Target, enhancer of rudimentary homolog from the Closterium peracerosum-strigosum-littorale complex: MNGHTILLLQTAPQKSSCTYIEYPSTAEAIDGLCALFERRLKEMNPGVKNITYDISELYQFMESLPDLTALVLDESICAYVPFDRKRLKELAYQRLSKLAGVQ

Starting minibinder, 80 residues: MSIERKYVELPGDILVEEASVDDSFMVAVATKTEDGYDVRVVVRIEGSSGERRYVREEVESREEVREVFREHFEEFEEEL

A model of the two together, with the target as the first chain:
Amino acid sequence: MNGHTILLLQTAPQKSSCTYIEYPSTAEAIDGLCALFERRLKEMNPGVKNITYDISELYQFMESLPDLTALVLDESICAYVPFDRKRLKELAYQRLSKLAGVQ
Amino acid sequence: MSIERKYVELPGDILVEEASVDDSFMVAVATKTEDGYDVRVVVRIEGSSGERRYVREEVESREEVREVFREHFEEFEEEL
């Protein structure tokens, strides 16, 4: 996980739903992506104190978005590199596995 | 103040153009699709306006990518 990361989202079929969120690091962007999904889970299950989910549910959320891309600053080349859904899923798996190992 | 601008081609037919000055920036990225390129442009203009946008476009050729990049850069430059 490295530099400044711009998370690009399209949440509906209309292009007007395109938005972005900036994060100081890729790790924080992955945490933010997970938080978006968890917020959706809370909305669907009001009153639940603790959310639990299988990572496949997060992957389904990520695939449901008309666009999900991250632009990650690679300081070694001083350029933003696009990360597609496949790469974002790998990073999410790594991040969640690490947090689970630290529990 | 001058705008720092660069264009980079990355492996996998990825085209990137970036521009920045002070805390304002533009990042434009094109990635290959079956029918051409998917172009994503992000702009943030620092200041009281606080303009922020993400625009997505589809084009058929690298030539059109470069034209879209140029058009967005010119717009970014005018907004400064």

The site lay across the target's β-strands, with a hydrophobic middle (I6, L8, Y20, L71) flanked by acidic E22 and D67 and by the stretch from I77 to P82. The binder covered it with strands of its own. Every structure and outcome here reflects a prediction model's judgment, and none was measured in a lab. Each design was made from, and compared with, the best so far, called the incumbent.

The first design, V42→L, lengthened a valine in binder strand 4 that rested against target I6, L8 and Y20. Predicted binding was greatly reduced. The model could no longer place the binder with confidence, suggesting that this hydrophobic spot had little room for an extra carbon.

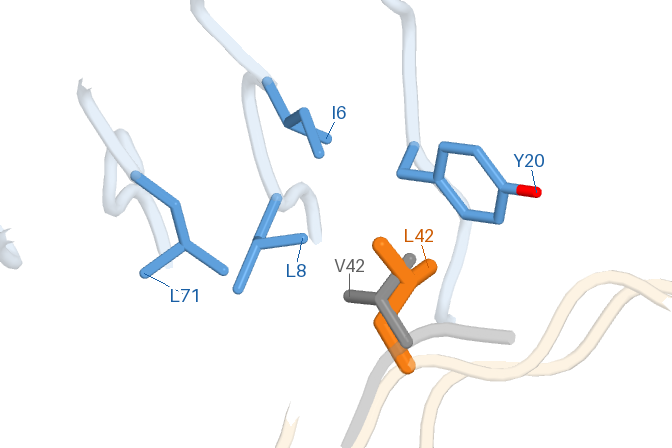
V42→L near target I6, L8, Y20 and L71, with the old side chain gray, the new one orange and target residues blue. Only one of the repeated predictions is pictured each time, with dashes for its possible hydrogen bonds; the description keeps to bonds found in a majority of the models.

E18→Y replaced a strand 2 glutamate that touched target A79 and Y80 and hydrogen-bonded to the Y80 backbone. The design was predicted to bind more tightly and became the incumbent. The tyrosine gave up that bond and lay against target C78 and Y80, while binder K6 shifted its hydrogen bond from the backbone of target C78 to that of I77. A broad ring may have suited this surface in that pose.

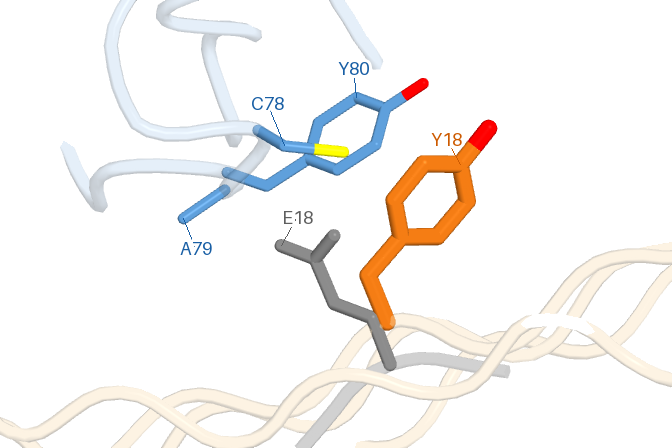
E18→Y beside target C78, A79 and Y80.

V8→I + R56→Y altered a strand 1 valine that grazed target I77 and A79, and a strand 6 arginine salt-bridged to target D67. Predicted affinity was much lower. The isoleucine reached target I77, but the tyrosine only brushed target K15. Losing the charge pair was a plausible cause, although neither substitution was tested alone.

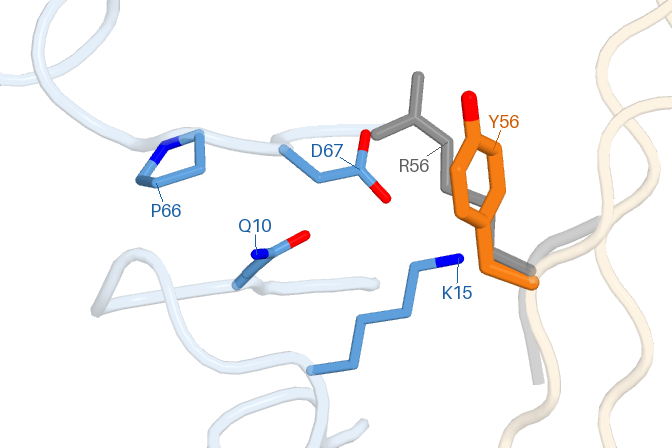
R56→Y with target Q10, K15, P66 and D67.

Next came I14→D + Y54→F. The isoleucine, in strand 2, sat on target P82, and the loop tyrosine covered target L8, C18 and T19 while hydrogen-bonding to D67. The pair was predicted to strengthen binding, and both were carried forward. The new residues kept the same packing partners, and the bond to target D67 disappeared with the hydroxyl. These contacts did not explain the gain.

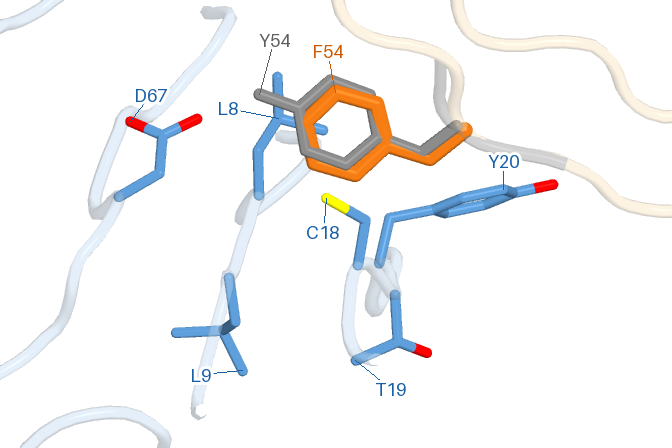
Y54→F among target L8, C18, T19 and D67.

R40→S + R53→Q removed two binder arginines. R40, in strand 4, lay along target L8 and T69, hydrogen-bonded to T69 and formed a salt bridge with D67, whereas R53, in strand 5, hardly reached target Y20. By the model, this design was far less likely to bind. No reliable pose emerged. Serine is too short to do what R40 did, making that substitution the likelier culprit.

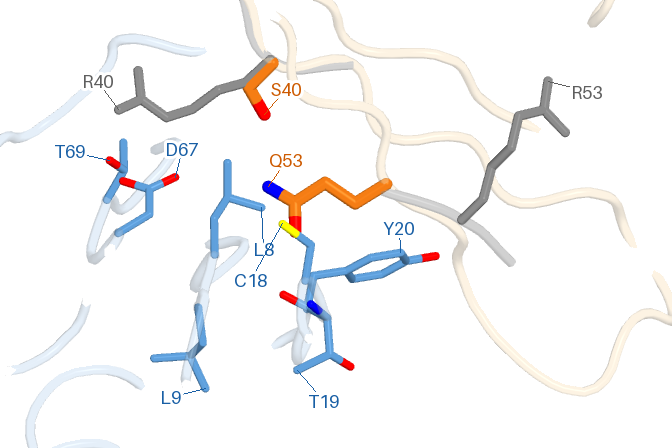
R40→S + R53→Q laid onto the earlier design's pose, near target L8, Y20, D67 and T69.

R40→K kept the positive charge at the position engaging target L8, D67 and T69. It was predicted to weaken binding. Lysine preserved the salt bridge, the hydrogen bond and the L8 contact, but stopped packing against target T69. Arginine's flat guanidinium group therefore seemed to contribute shape as well as charge.

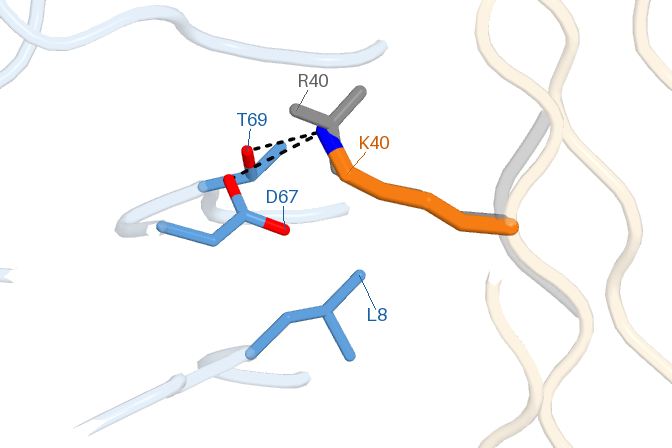
R40→K with target L8, D67 and T69.

In L10→W + R40→E, a strand 1 leucine on target V81 was enlarged, and the arginine paired with target D67 became an acid. Predicted binding fell sharply, and the model found no convincing arrangement for the complex. Repulsion from target D67 was a reasonable suspect, though the tryptophan's bulk could also have mattered.

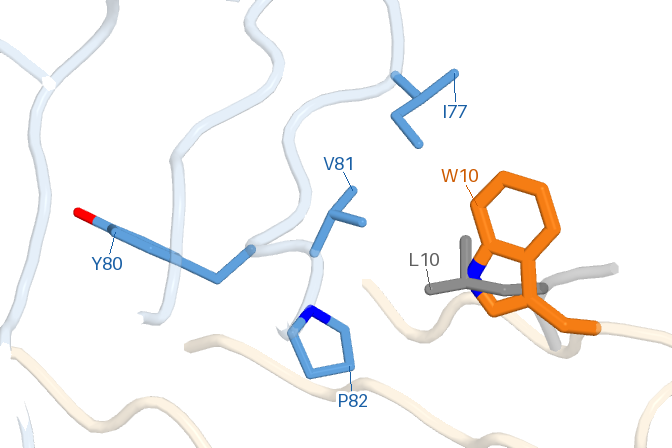
L10→W laid onto the earlier design's pose, near target I77, Y80, V81 and P82.

V42→K + R53→F changed the valine on target L8 and Y20 along with the arginine that skimmed Y20. The design was predicted to bind far more weakly. Its placement was too uncertain to read contacts from. Burying a long, charged lysine among hydrophobic residues is usually costly, and the earlier leucine also hinted at limited space, but the phenylalanine's share remained unknown.

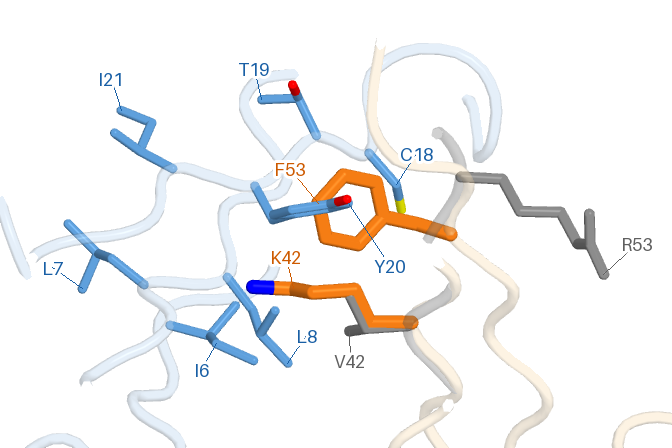
V42→K + R53→F laid onto the earlier design's pose, near target I6, L8, Y20 and I21.

V27→F put an aromatic ring in strand 3, where valine touched target Y80. Predicted affinity dropped steeply. The ring reached target I6, L71 and Y80, yet elsewhere binder V43 lost its backbone hydrogen bond to target Y20, binder R44 stopped packing against target E22, and binder Y18 left target C78. The added bulk may have gained local contact by unseating the rest of the sheet.

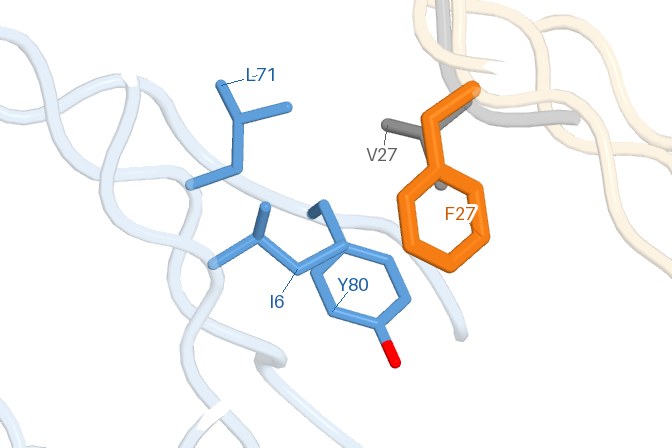
V27→F against target I6, L71 and Y80.

V16→S + R52→G shrank a strand 2 valine that lightly touched target A79, Y80 and P82, and a strand 5 arginine that leaned on target Y20. Predicted binding was improved, giving a new incumbent. The serine hydrogen-bonded to the backbone of target Y80. Binder G52 and G50 paired backbone to backbone with target Y20 and E22, respectively, and binder E51 met target I21. In exchange, binder V42 left target L8 and binder V43 lost its bond to target Y20. Removing the arginine may have let the strands pair edge to edge, though the serine's contribution could not be separated.

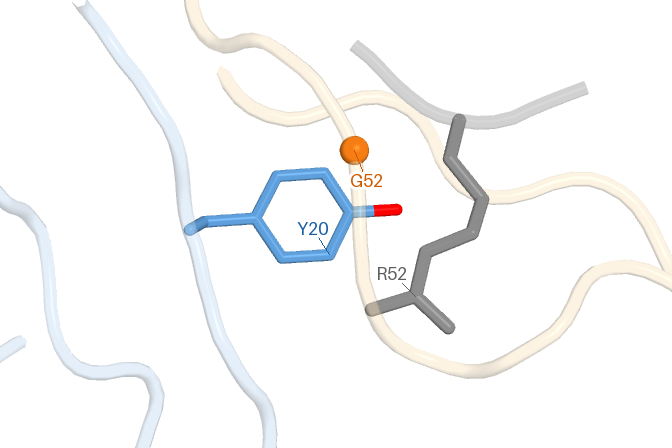
R52→G at target Y20, with the old binder laid onto the new pose.

F54→Y restored the hydroxyl on a residue that now contacted target L8, L9, C18, T19 and Y20 and shared a backbone hydrogen bond with C18. Predicted binding was essentially unchanged, so F54 stayed. Tyrosine kept all of this and regained the bond to target D67. The ring apparently mattered more than the hydroxyl, whose bond may only have repaid the cost of leaving water.

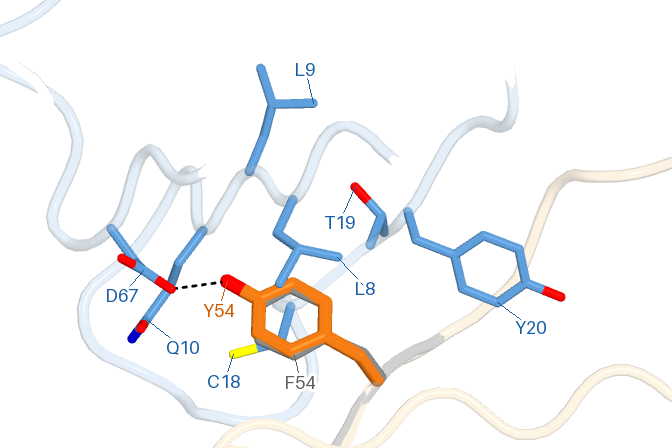
F54→Y among target L8, L9, C18, T19, Y20 and D67.

L10→R introduced a charge where leucine rested on target V81. The model rated this design less likely to bind. Arginine kept V81 and added target I77, so lost packing was not the explanation. A charged group may simply have been ill suited to those nonpolar neighbors.

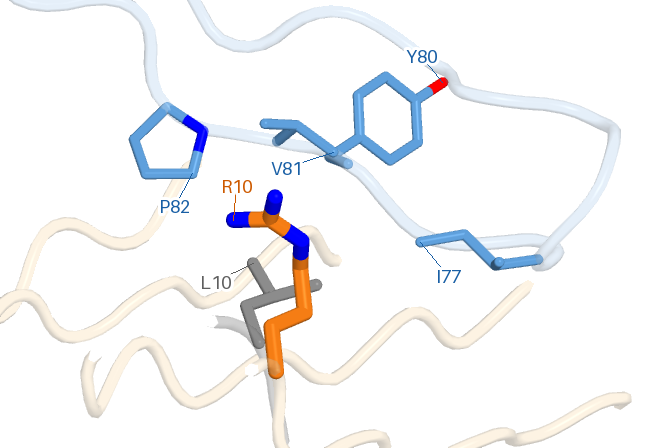
L10→R near target I77 and V81.

V27→W returned to the strand 3 valine, by then touching target I6 and Y80. Predicted affinity was lower. Tryptophan added target H4 and E22 and a hydrogen bond to Y80, but binder K6, D14 and Y18 lost their respective contacts with target I77, P82 and C78. As with phenylalanine, a large ring here appeared to disturb the fit farther away.

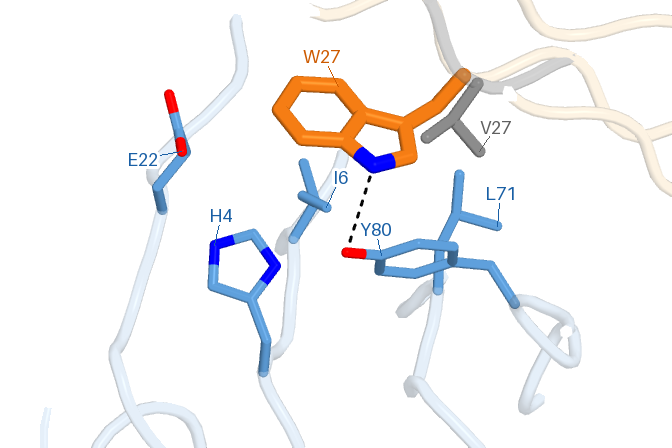
V27→W with target H4, I6, E22, L71 and Y80.

D14→E extended the binder aspartate on target P82 by one methylene. Predicted binding stayed about level, and the incumbent was retained. Glutamate touched the same proline, suggesting that the acid's exact length mattered little.

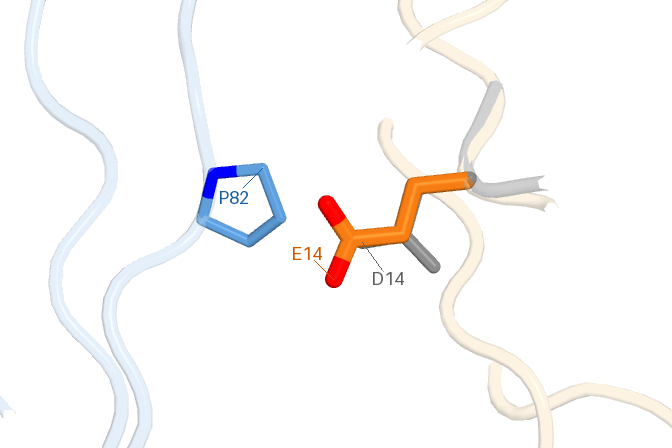
D14→E beside target P82.

F25→Y added a hydroxyl to the strand 3 ring lying on target I6 and E22. The design was predicted to bind about as tightly as the incumbent and was not adopted. Tyrosine kept both partners, reached target H4 and hydrogen-bonded to E22. Competition from water may have left that new bond with little net value.

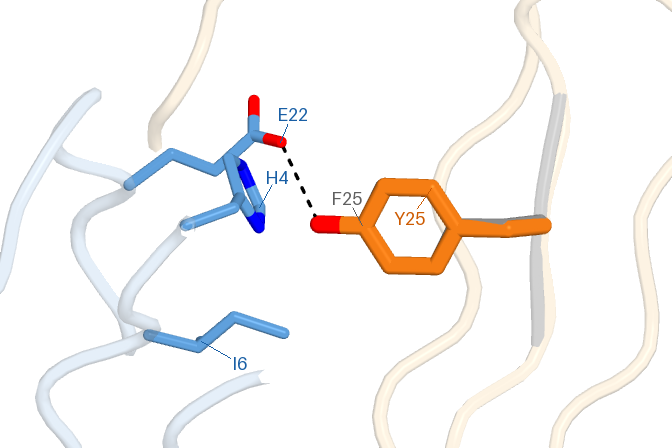
F25→Y with target H4, I6 and E22.

Y18→E put the original glutamate back in place of the tyrosine on target C78 and Y80. Predicted affinity hardly moved, and Y18 was kept. Glutamate touched only target Y80, and binder D14 slipped off target P82. The tyrosine's earlier advantage thus seemed to depend on context, perhaps fading once binder S16 and the new strand pairing helped hold the pose.

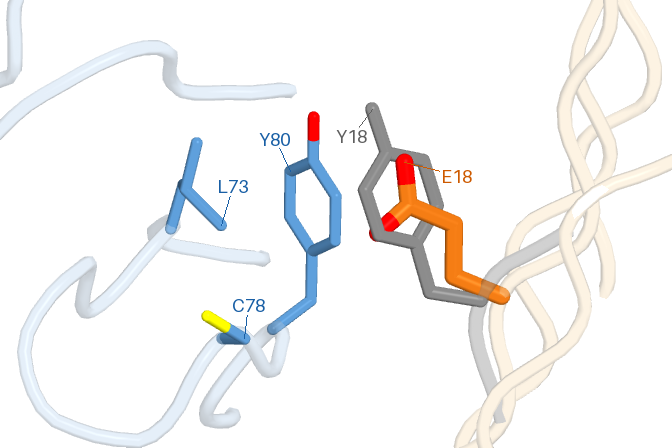
Y18→E near target L73, C78 and Y80.

L10→M swapped the leucine on target V81 for a more flexible hydrophobic residue. There was no appreciable change in predicted binding, so leucine remained. Methionine contacted target V81 and P82. Set beside the arginine result, this suggested a preference for nonpolar side chains with some freedom in shape.

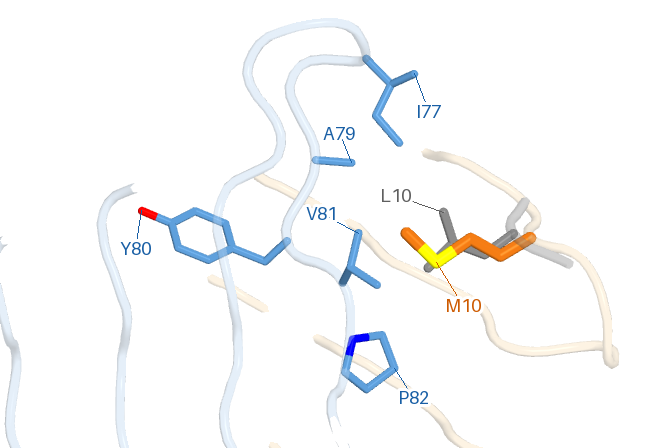
L10→M near target V81 and P82.

R40→E + E51→Q reversed the charge facing target L8, D67 and T69, and neutralized a strand 5 glutamate on target I21. Together they were predicted to weaken binding. Binder E40 still touched target L8 but sat close to the like charge of D67, while binder Q51 merely grazed target Y20. The backbone bond from binder G50 to target E22 was lost, as were the contacts of binder D14 and T31 with target P82. Repulsion probably contributed, though the glutamine may have too.

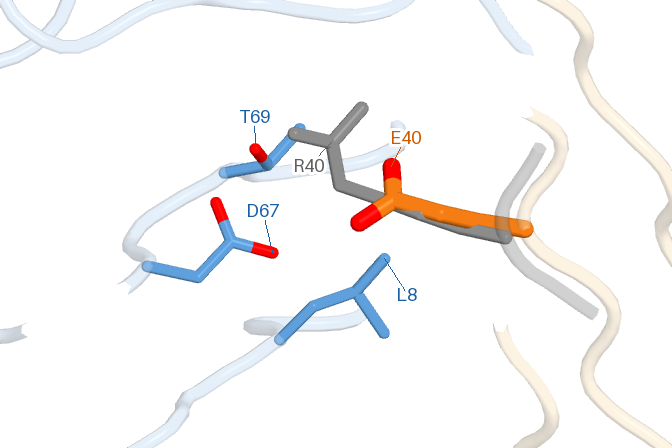
R40→E with target L8, D67 and T69.

R40→E + F54→L combined the same reversal opposite target D67 with replacement of the ring spanning target L8, L9 and C18 to Y20. Predicted binding was greatly reduced. The glutamate again faced target D67, and leucine lost target L9, Y20 and the backbone bond to C18. The drop exceeded that of the previous design, which hinted that the ring was valuable, although leucine was never tried alone.

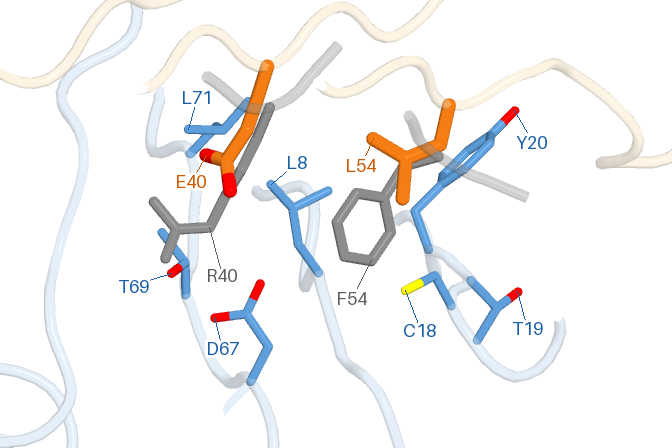
R40→E + F54→L among target L8, C18, T19, Y20, D67 and T69.

The best design overall carried I14→D + V16→S + E18→Y + R52→G + Y54→F. It was predicted to bind far more tightly than the starting minibinder, with a confidently modelled interface.

Its sequence: MSIERKYVELPGDDLSEYASVDDSFMVAVATKTEDGYDVRVVVRIEGSSGEGRFVREEVESREEVREVFREHFEEFEEEL

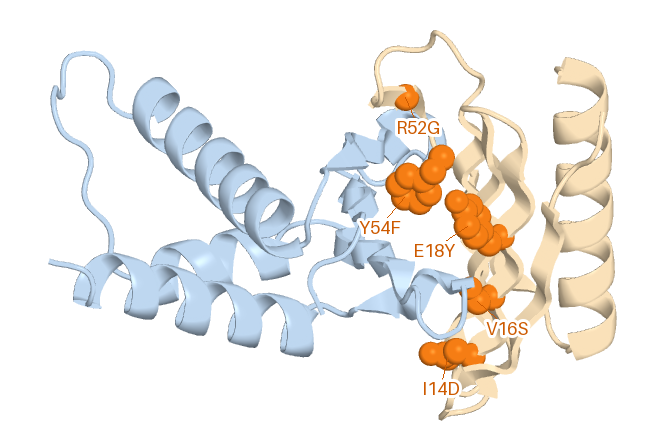
The whole final complex, with the target pale blue, the binder pale orange and side chains that differ from the start as orange spheres.

For this target, the predictions favored a close-lying sheet with small hydrophobic residues in the middle and arginines opposite the acids. Binder V27, V29 and V42 covered target I6, Y20, L71, Y80 and P82, while binder R40 and R56 paired with target D67 and binder R44 with target E22. They also favored an aromatic ring at binder position 54 and, as a pair, S16 bonding to the target Y80 backbone and G52 lying along the target's Y20 to E22 strand. Several binder positions allowed a choice: phenylalanine or tyrosine at 25 and 54, leucine or methionine at 10, either acid at 14 and, in the best design, tyrosine or glutamate at 18.

The predictions argued against larger side chains at binder positions 27 and 42, arginine at 10, and replacing R40, even with lysine. Removing binder R56 or the ring at 54 also looked unfavorable, though only paired substitutions spoke to that. Extra contacts at one residue were a poor guide to predicted affinity, particularly when they came at the expense of the fit elsewhere.